Designing a minibinder against a TfoX N-terminal domain protein

The target is a TfoX N-terminal domain-containing protein from Roseobacteraceae.

Target sequence: MGPVLLWRGRTGKEMGMAFDEGEAEILRTDLSGLKGLTEKAMFGGLCFFQNGNMIGGVRRAAEGGALMRVGKDNMKAALASDGVTPMVMGGRTMGGYVAVTREALADDLTRTRLLDMALTFTASLPPK

Starting minibinder: SYLLELAEFFRDEGFVPDEAEDLAYAIFLEAEKLMREIAALGGNLEDVDEIRRLVEELIEDAEGFPAARRILKRALRKVERFRRKEERAQ

A model of the two together, with the target as the first chain:
Amino acid sequence: MGPVLLWRGRTGKEMGMAFDEGEAEILRTDLSGLKGLTEKAMFGGLCFFQNGNMIGGVRRAAEGGALMRVGKDNMKAALASDGVTPMVMGGRTMGGYVAVTREALADDLTRTRLLDMALTFTASLPPK
Amino acid sequence: SYLLELAEFFRDEGFVPDEAEDLAYAIFLEAEKLMREIAALGGNLEDVDEIRRLVEELIEDAEGFPAARRILKRALRKVERFRRKEERAQ
């Protein structure tokens, strides 16, 4: 990887400050006990995986809130919640993914509903 | 760079075909953005070659996703055309 791609400053991804630790702990607690659960730092945030399939995660602290992989079939239901919008990456809407505001993530009902959708979707995928 | 983050995401996730297609488009758009930035900074050919190599790797990784693979091949052709243009300007 050459200078243009490798010089990202993100190799020095700062311990504890790339994402909101409180938001991460909320998700970590909700996912506690899930079989096959792993974590990986991505996009300046922290993502959670079930058997190698991404469930969702917390976004970088500057953005706040969460990313949830609810699946295309669940998009209409997910977007019905306040503070939930289609996820955009690189100018492209990522079908099956929603962005969740800090306020929506902090709301136990909204967060639990979105997590149930995401877990149902990822449980339908082959293990990696 | 954001291109690298998208590439890592493409490689590390178990995507369904529609997701792979969306991500390939995001990679294509980000590669275009980065090429414009390279041109603005003097057209460094090694920087263009980094983008080319990354896209070539992603094409191999996309073997199971024909639509995504086609999008990435279109991106590669655009990178190659851009490289030829910048090389002639040297």

Every structure here is a prediction, and every binding outcome is inferred from those structures rather than measured.

The first candidate makes the substitution L34->F in the binder's second helix, and predicted affinity decreases. The leucine only grazes the target's V4 and L5, and the phenylalanine finds no lasting contact. Binder L4 and D47 also lose their packing on the target's N-terminal stretch, so the bulkier ring may disturb how that stretch lies. The starting design remains the parent, the best design so far and the one each new candidate is built from and compared with.

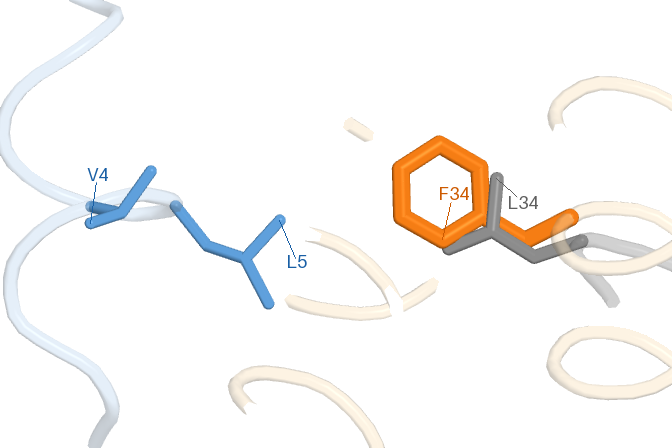
Binder substitution L34->F, with the old side chain in gray, the new one in orange and target residues V4 and L5 in blue. In every panel, a dashed line is a polar contact in that particular model; only those that persist from model to model count as bonds in the text.

With F9->I, in the binder's first helix, predicted affinity decreases sharply. The parent's phenylalanine nestles among the target's M42, F43, M54, M89 and Y97, a patch of methionines and aromatics well suited to a flat hydrophobic ring. The isoleucine candidate cannot be placed reliably on the target, which suggests that a smaller, branched side chain fills this patch poorly.

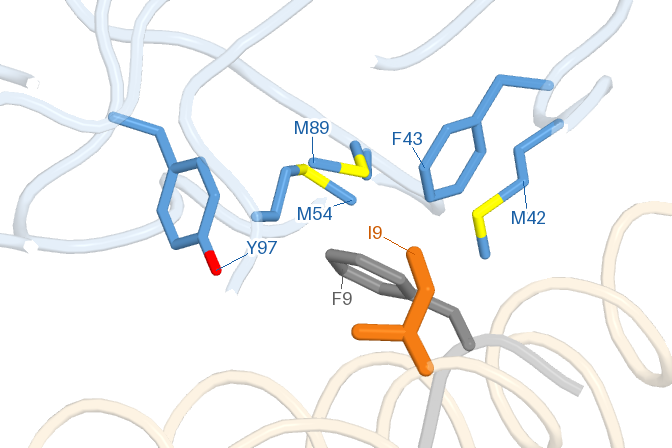
F9->I among target residues M42, F43, M54, M89 and Y97.

At the binder's N-terminus, S1->D decreases predicted affinity. The serine has only glancing contact with the target's V4, L5, R8 and R10. An acid might seem welcome near arginines, but the candidate's binding mode is uncertain, and these faint contacts do not explain the loss.

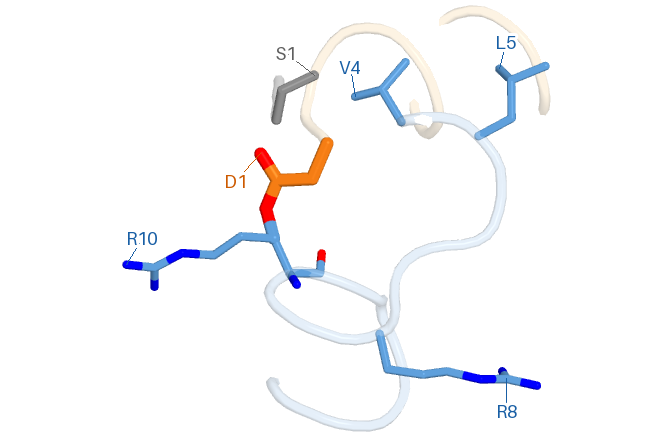
S1->D near target residues V4, L5, R8 and R10.

The substitution Y2->K brings a large decrease in predicted affinity. At the start of the binder's first helix, the tyrosine rests against the target's F43, M89 and G90 and hydrogen bonds to the G90 backbone. With lysine there is no dependable model of the complex. A flexible, charged chain is probably a poor replacement for a ring on this mostly nonpolar surface.

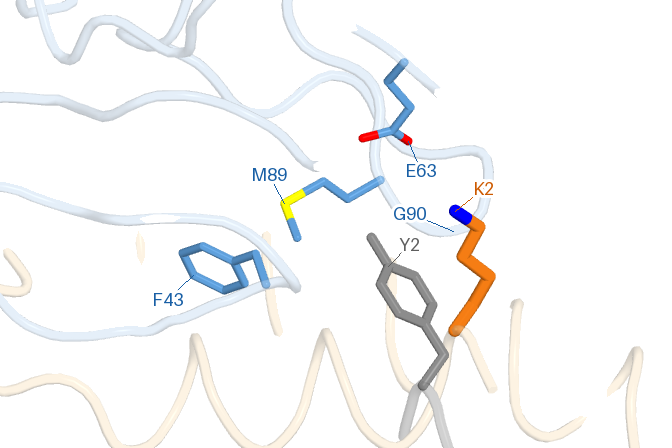
Y2->K with target residues F43, E63, M89 and G90.

In the second helix, D22->L also decreases predicted affinity steeply. The binder's aspartate forms a salt bridge with the target's R92, lies against M94 and accepts a hydrogen bond from the backbone of G95. Leucine is similar in shape but can make neither polar interaction, which may be why this candidate has no convincing placement.

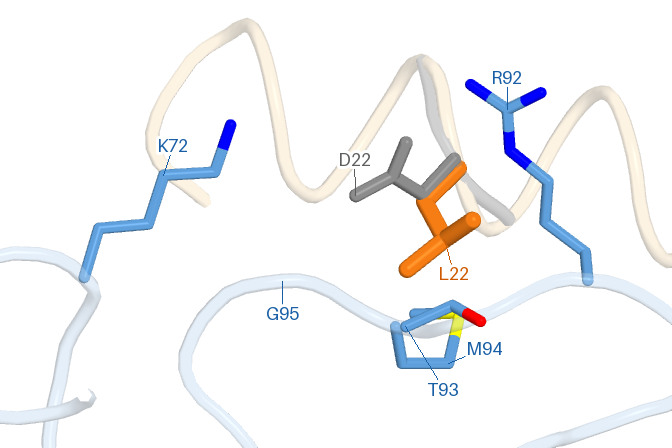
D22->L laid onto the parent's pose, with target residues R92, M94 and G95.

Back in the first helix, D12->S leaves predicted affinity about the same. The salt bridge to the target's K40 disappears, and the serine merely brushes M42. That charge pair appears dispensable, but with nothing gained, the parent keeps its aspartate.

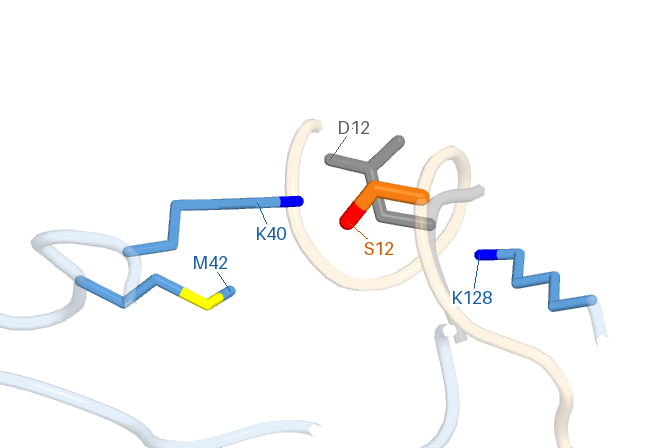
D12->S beside target residues K40, M42 and K128.

For E19->M, in the second helix, the decrease in predicted affinity is large. The binder's glutamate pairs with the target's R69 while leaning on Y97. Methionine offers comparable length without the charge, and the prediction no longer settles on a trustworthy complex. The salt bridge is the likely missing piece.

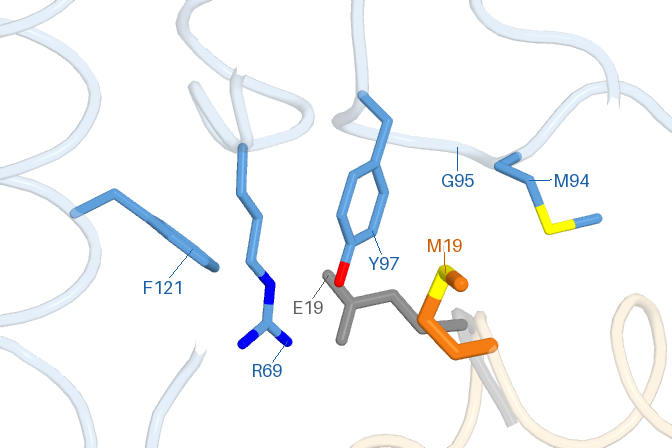
E19->M with target residues R69, M94, Y97 and F121.

Another candidate carries D22->Y, and its predicted affinity decreases greatly. Tyrosine can hydrogen bond, but it is neutral and much larger than the aspartate that reaches the target's R92 and G95. As with leucine, its position on the target is unresolved. Together, these results suggest that the site favors a compact, negatively charged side chain.

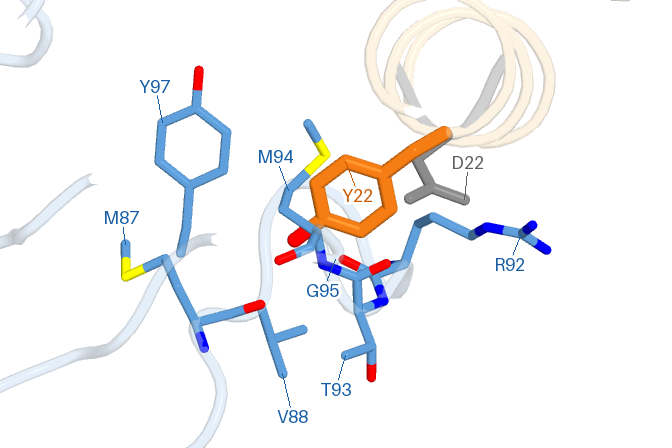
D22->Y superimposed on the parent's pose, with target residues including R92, M94, G95 and Y97.

Shortening a side chain with E19->D decreases predicted affinity sharply. The charge is preserved, yet no reliable binding mode emerges. Aspartate is one methylene shorter than glutamate, so a reasonable inference is that pairing with the target's R69 while lying along Y97 takes reach as well as charge.

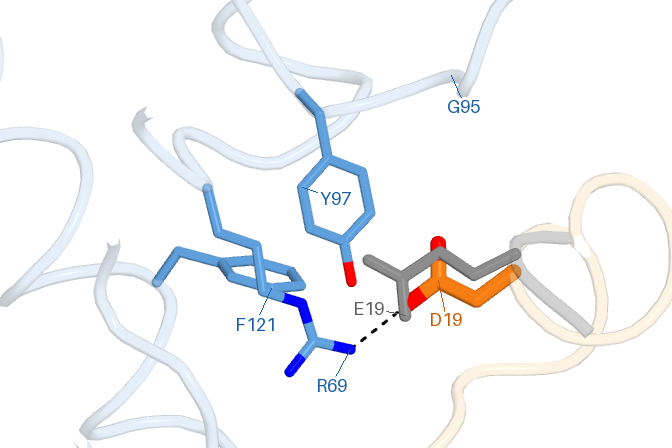
E19->D near target residues R69, G95, Y97 and F121.

At the end of the first helix, E13->A increases predicted affinity. The glutamate lay against the target's F49 and M54 and hydrogen bonded to the M54 backbone. With alanine the binder shifts, still touching M54, and the residue's own backbone hydrogen bonds to the backbone of M54 and to R69. Binder E8 also gains a salt bridge with target K40. Removing a charge from hydrophobic surroundings plausibly lets the helix end sit more snugly. This candidate becomes the parent.

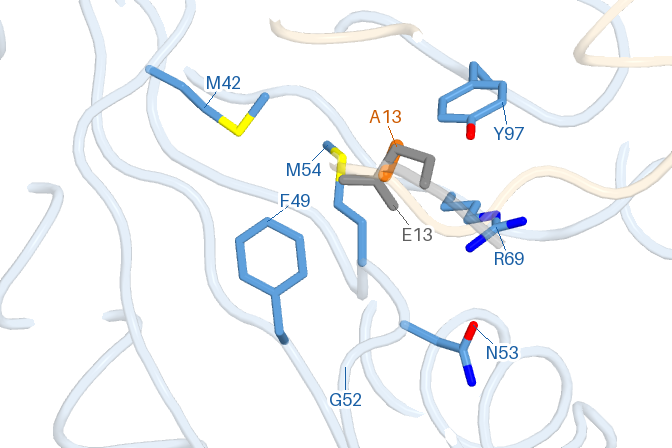
E13->A with target residues including F49, N53, M54 and R69.

On this new parent, F9->M decreases predicted affinity. Methionine still reaches the target's M42, F43, M89 and Y97, but loses M54. New contacts elsewhere, from binder R11 to target K128 and from binder V16 to target F121, do not make up the difference. A flexible hydrophobic chain seems to be only a partial stand-in for the ring.

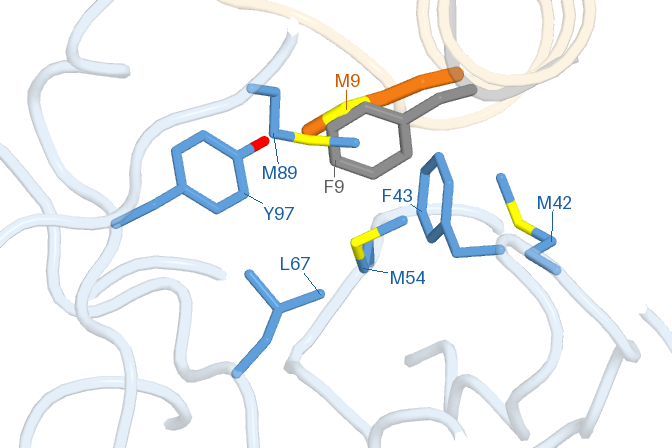
F9->M surrounded by target residues M42, F43, M54, M89 and Y97.

The substitution L23->A, in the second helix, produces a large increase in predicted affinity. Leucine and alanine both touch the target's M94. Elsewhere, binder E50 gains contact with target L5, while binder L4 loses target W7. These small changes do not account for the size of the gain, although the leucine may have been crowding M94. The new parent carries both A13 and A23.

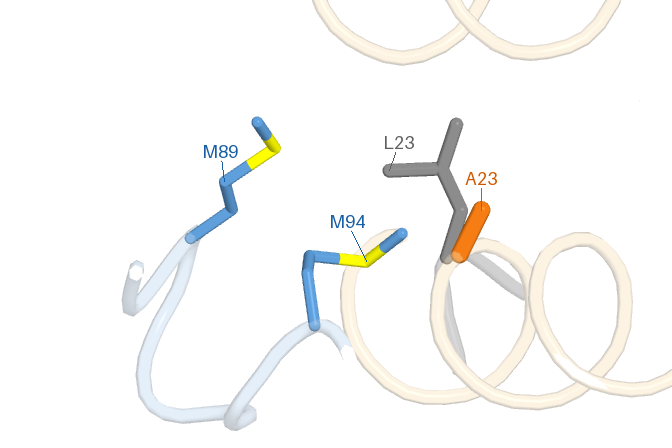
L23->A next to target residues M89 and M94.

When F9->V is made on that parent, predicted affinity decreases steeply. The phenylalanine by now touches the target's M94 as well as M42, F43, M54, M89 and Y97, whereas valine reaches only F43. The binder shifts, its Y2 leaves target F43, and its A23 leaves target M94. The large ring apparently helps hold neighboring contacts in place, besides making its own.

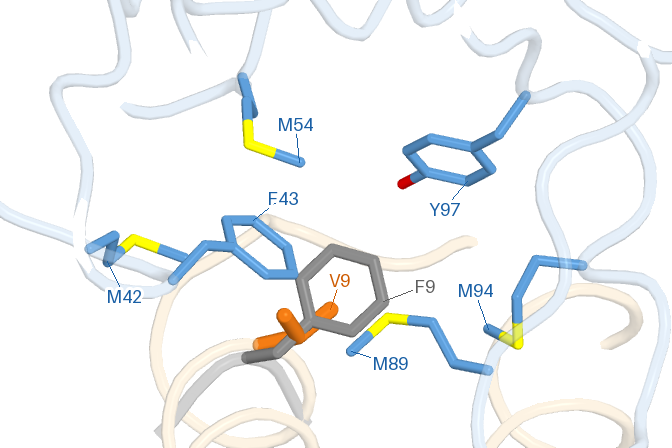
F9->V with target residues M42, F43, M54, M89, M94 and Y97.

One position earlier, E8->Y makes no appreciable difference to predicted affinity. The binder's glutamate lies against the target's K40 and M42 and forms a salt bridge with the lysine, while tyrosine just skims M42. Once again, a single charge pair with K40 looks optional. The substitution is not carried forward.

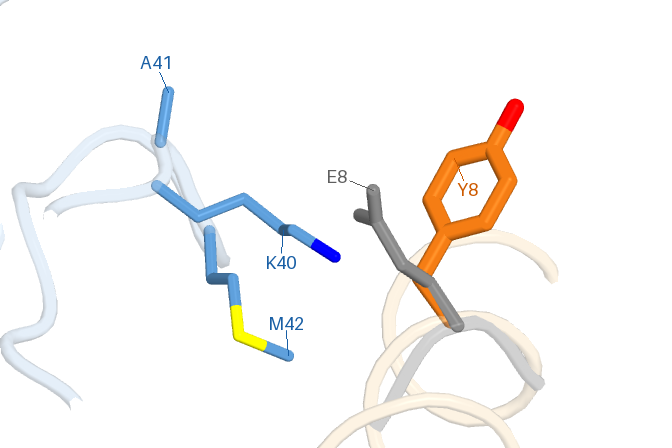
E8->Y alongside target residues K40, A41 and M42.

In the loop between the binder's first and second helices, F15->L increases predicted affinity. Both side chains make only marginal contact with the target's R69 and Y97, so the local contacts offer no explanation. Farther away, binder S1 gains packing and backbone hydrogen bonding with target L6, while binder D47 and E50 lose packing on target V4 and L5, respectively. The benefit may be indirect, perhaps through how the loop settles. L15 joins the parent.

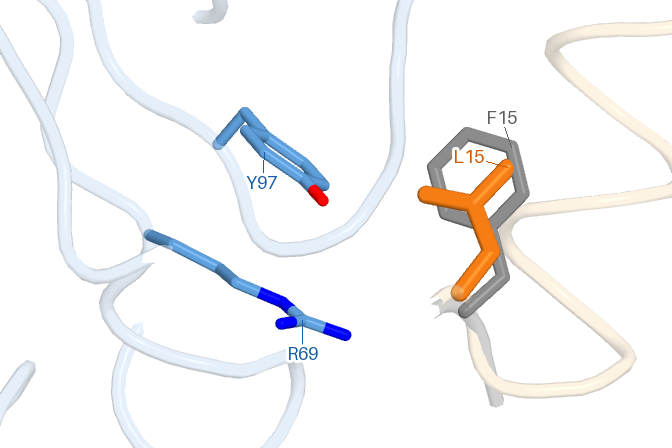
F15->L near target residues R69 and Y97.

With E5->Q, in the first helix, predicted affinity holds roughly steady. The binder's glutamate forms a salt bridge with the target's R60, but also sits near the like charge of target E14. Glutamine keeps the packing on target F43 and gives up both the attraction and the repulsion, which may cancel. Binder S1 also loses its hydrogen bonding to target L6. The parent retains E5.

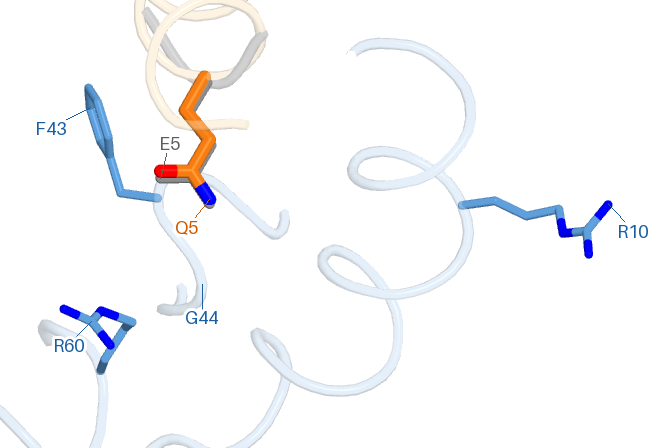
E5->Q with target residues R10, F43, G44 and R60.

The candidate with N44->D is essentially unchanged in predicted affinity. This binder loop position has no persistent contact with the target as either asparagine or aspartate, so the added charge presumably has little to act on. The parent stays as it is.

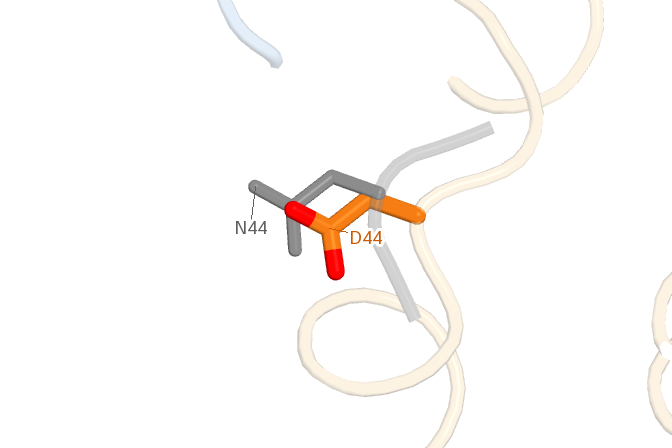
N44->D, with no target residue close enough to be drawn.

Returning to the first helix, Y2->M causes a large decrease in predicted affinity. In this parent, the tyrosine touches the target's R10, F43 and M89 and hydrogen bonds to the G90 backbone. Methionine holds on to M89 alone, the binder moves, and its S1 comes away from target L6. Since lysine also fared badly, the position probably depends on tyrosine's ring, its hydrogen bond or both.

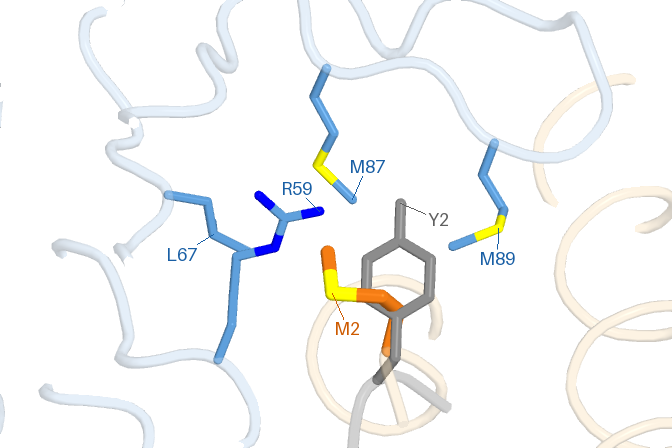
Y2->M with the parent laid onto the new pose, showing target residues R59, L67, M87 and M89.

In the second helix, E19->Y decreases predicted affinity. The parent's glutamate has a salt bridge to the target's R69, plus a hydrogen bond and packing with Y97. Tyrosine instead lies against the target's G71, K72 and F121 and hydrogen bonds to the K72 backbone. These alternative contacts seem unable to repay the loss of the charge pair, and the glutamate stays.

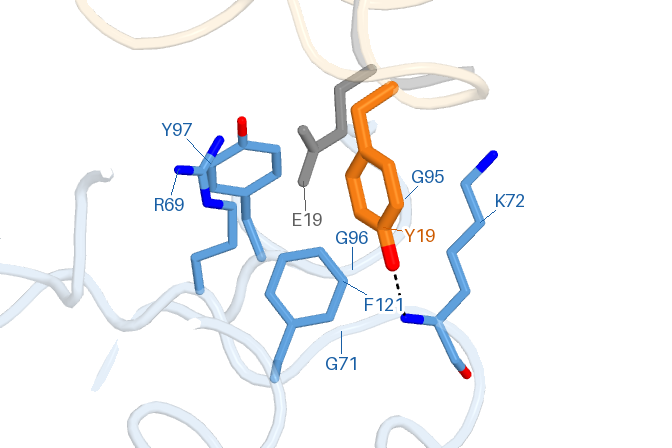
E19->Y among target residues R69, G71, K72, Y97 and F121.

The best design overall combines E13->A, F15->L and L23->A. Its predicted affinity is far higher than that of the starting design, and its interface is modelled with confidence.

Final minibinder: SYLLELAEFFRDAGLVPDEAEDAAYAIFLEAEKLMREIAALGGNLEDVDEIRRLVEELIEDAEGFPAARRILKRALRKVERFRRKEERAQ

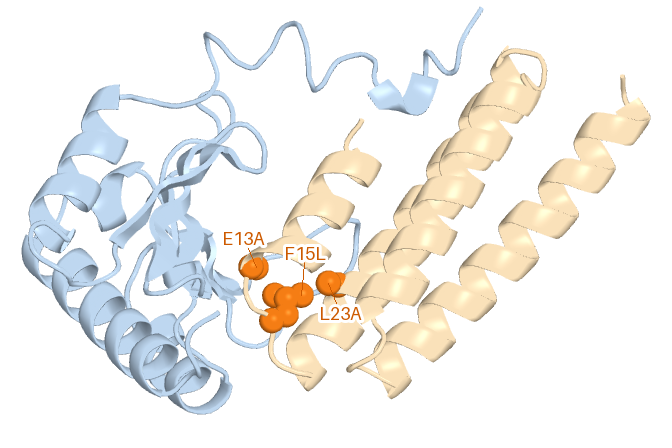
The whole final complex, with the target in pale blue, the binder in pale orange and the side chains that differ from the start as orange spheres.

Against this target, the predictions favor a binder with aromatic anchors on its first helix. Phenylalanine at position 9 spans the target's hydrophobic patch of M42, F43, M54, M89, M94 and Y97. Tyrosine at position 2 covers target F43 and M89 while hydrogen bonding to the G90 backbone. Every nonaromatic replacement tried at these positions lowers predicted affinity, with the beta-branched isoleucine and valine especially costly at position 9.

On the second helix, the predictions favor acids matched to the target's arginines: glutamate at binder position 19 for R69, and aspartate at position 22 for R92 and the G95 backbone. Hydrophobic or aromatic replacements are best avoided at both, as is a shorter acid at 19. Other salt bridges appear to matter less, since those from binder positions 5, 8 and 12 to target R60 or K40 can each be removed individually with little predicted effect.

Around these anchors, the predictions favor smaller side chains. Alanine suits binder position 13, where the backbone meets target M54 and R69, and especially position 23, facing target M94. Leucine is preferred over phenylalanine at binder positions 15 and 34, and serine over aspartate at position 1, though the contacts say less about why. The favored binder fills the hydrophobic patch with rings, pairs acids with target R69 and R92, and avoids extra bulk beside them.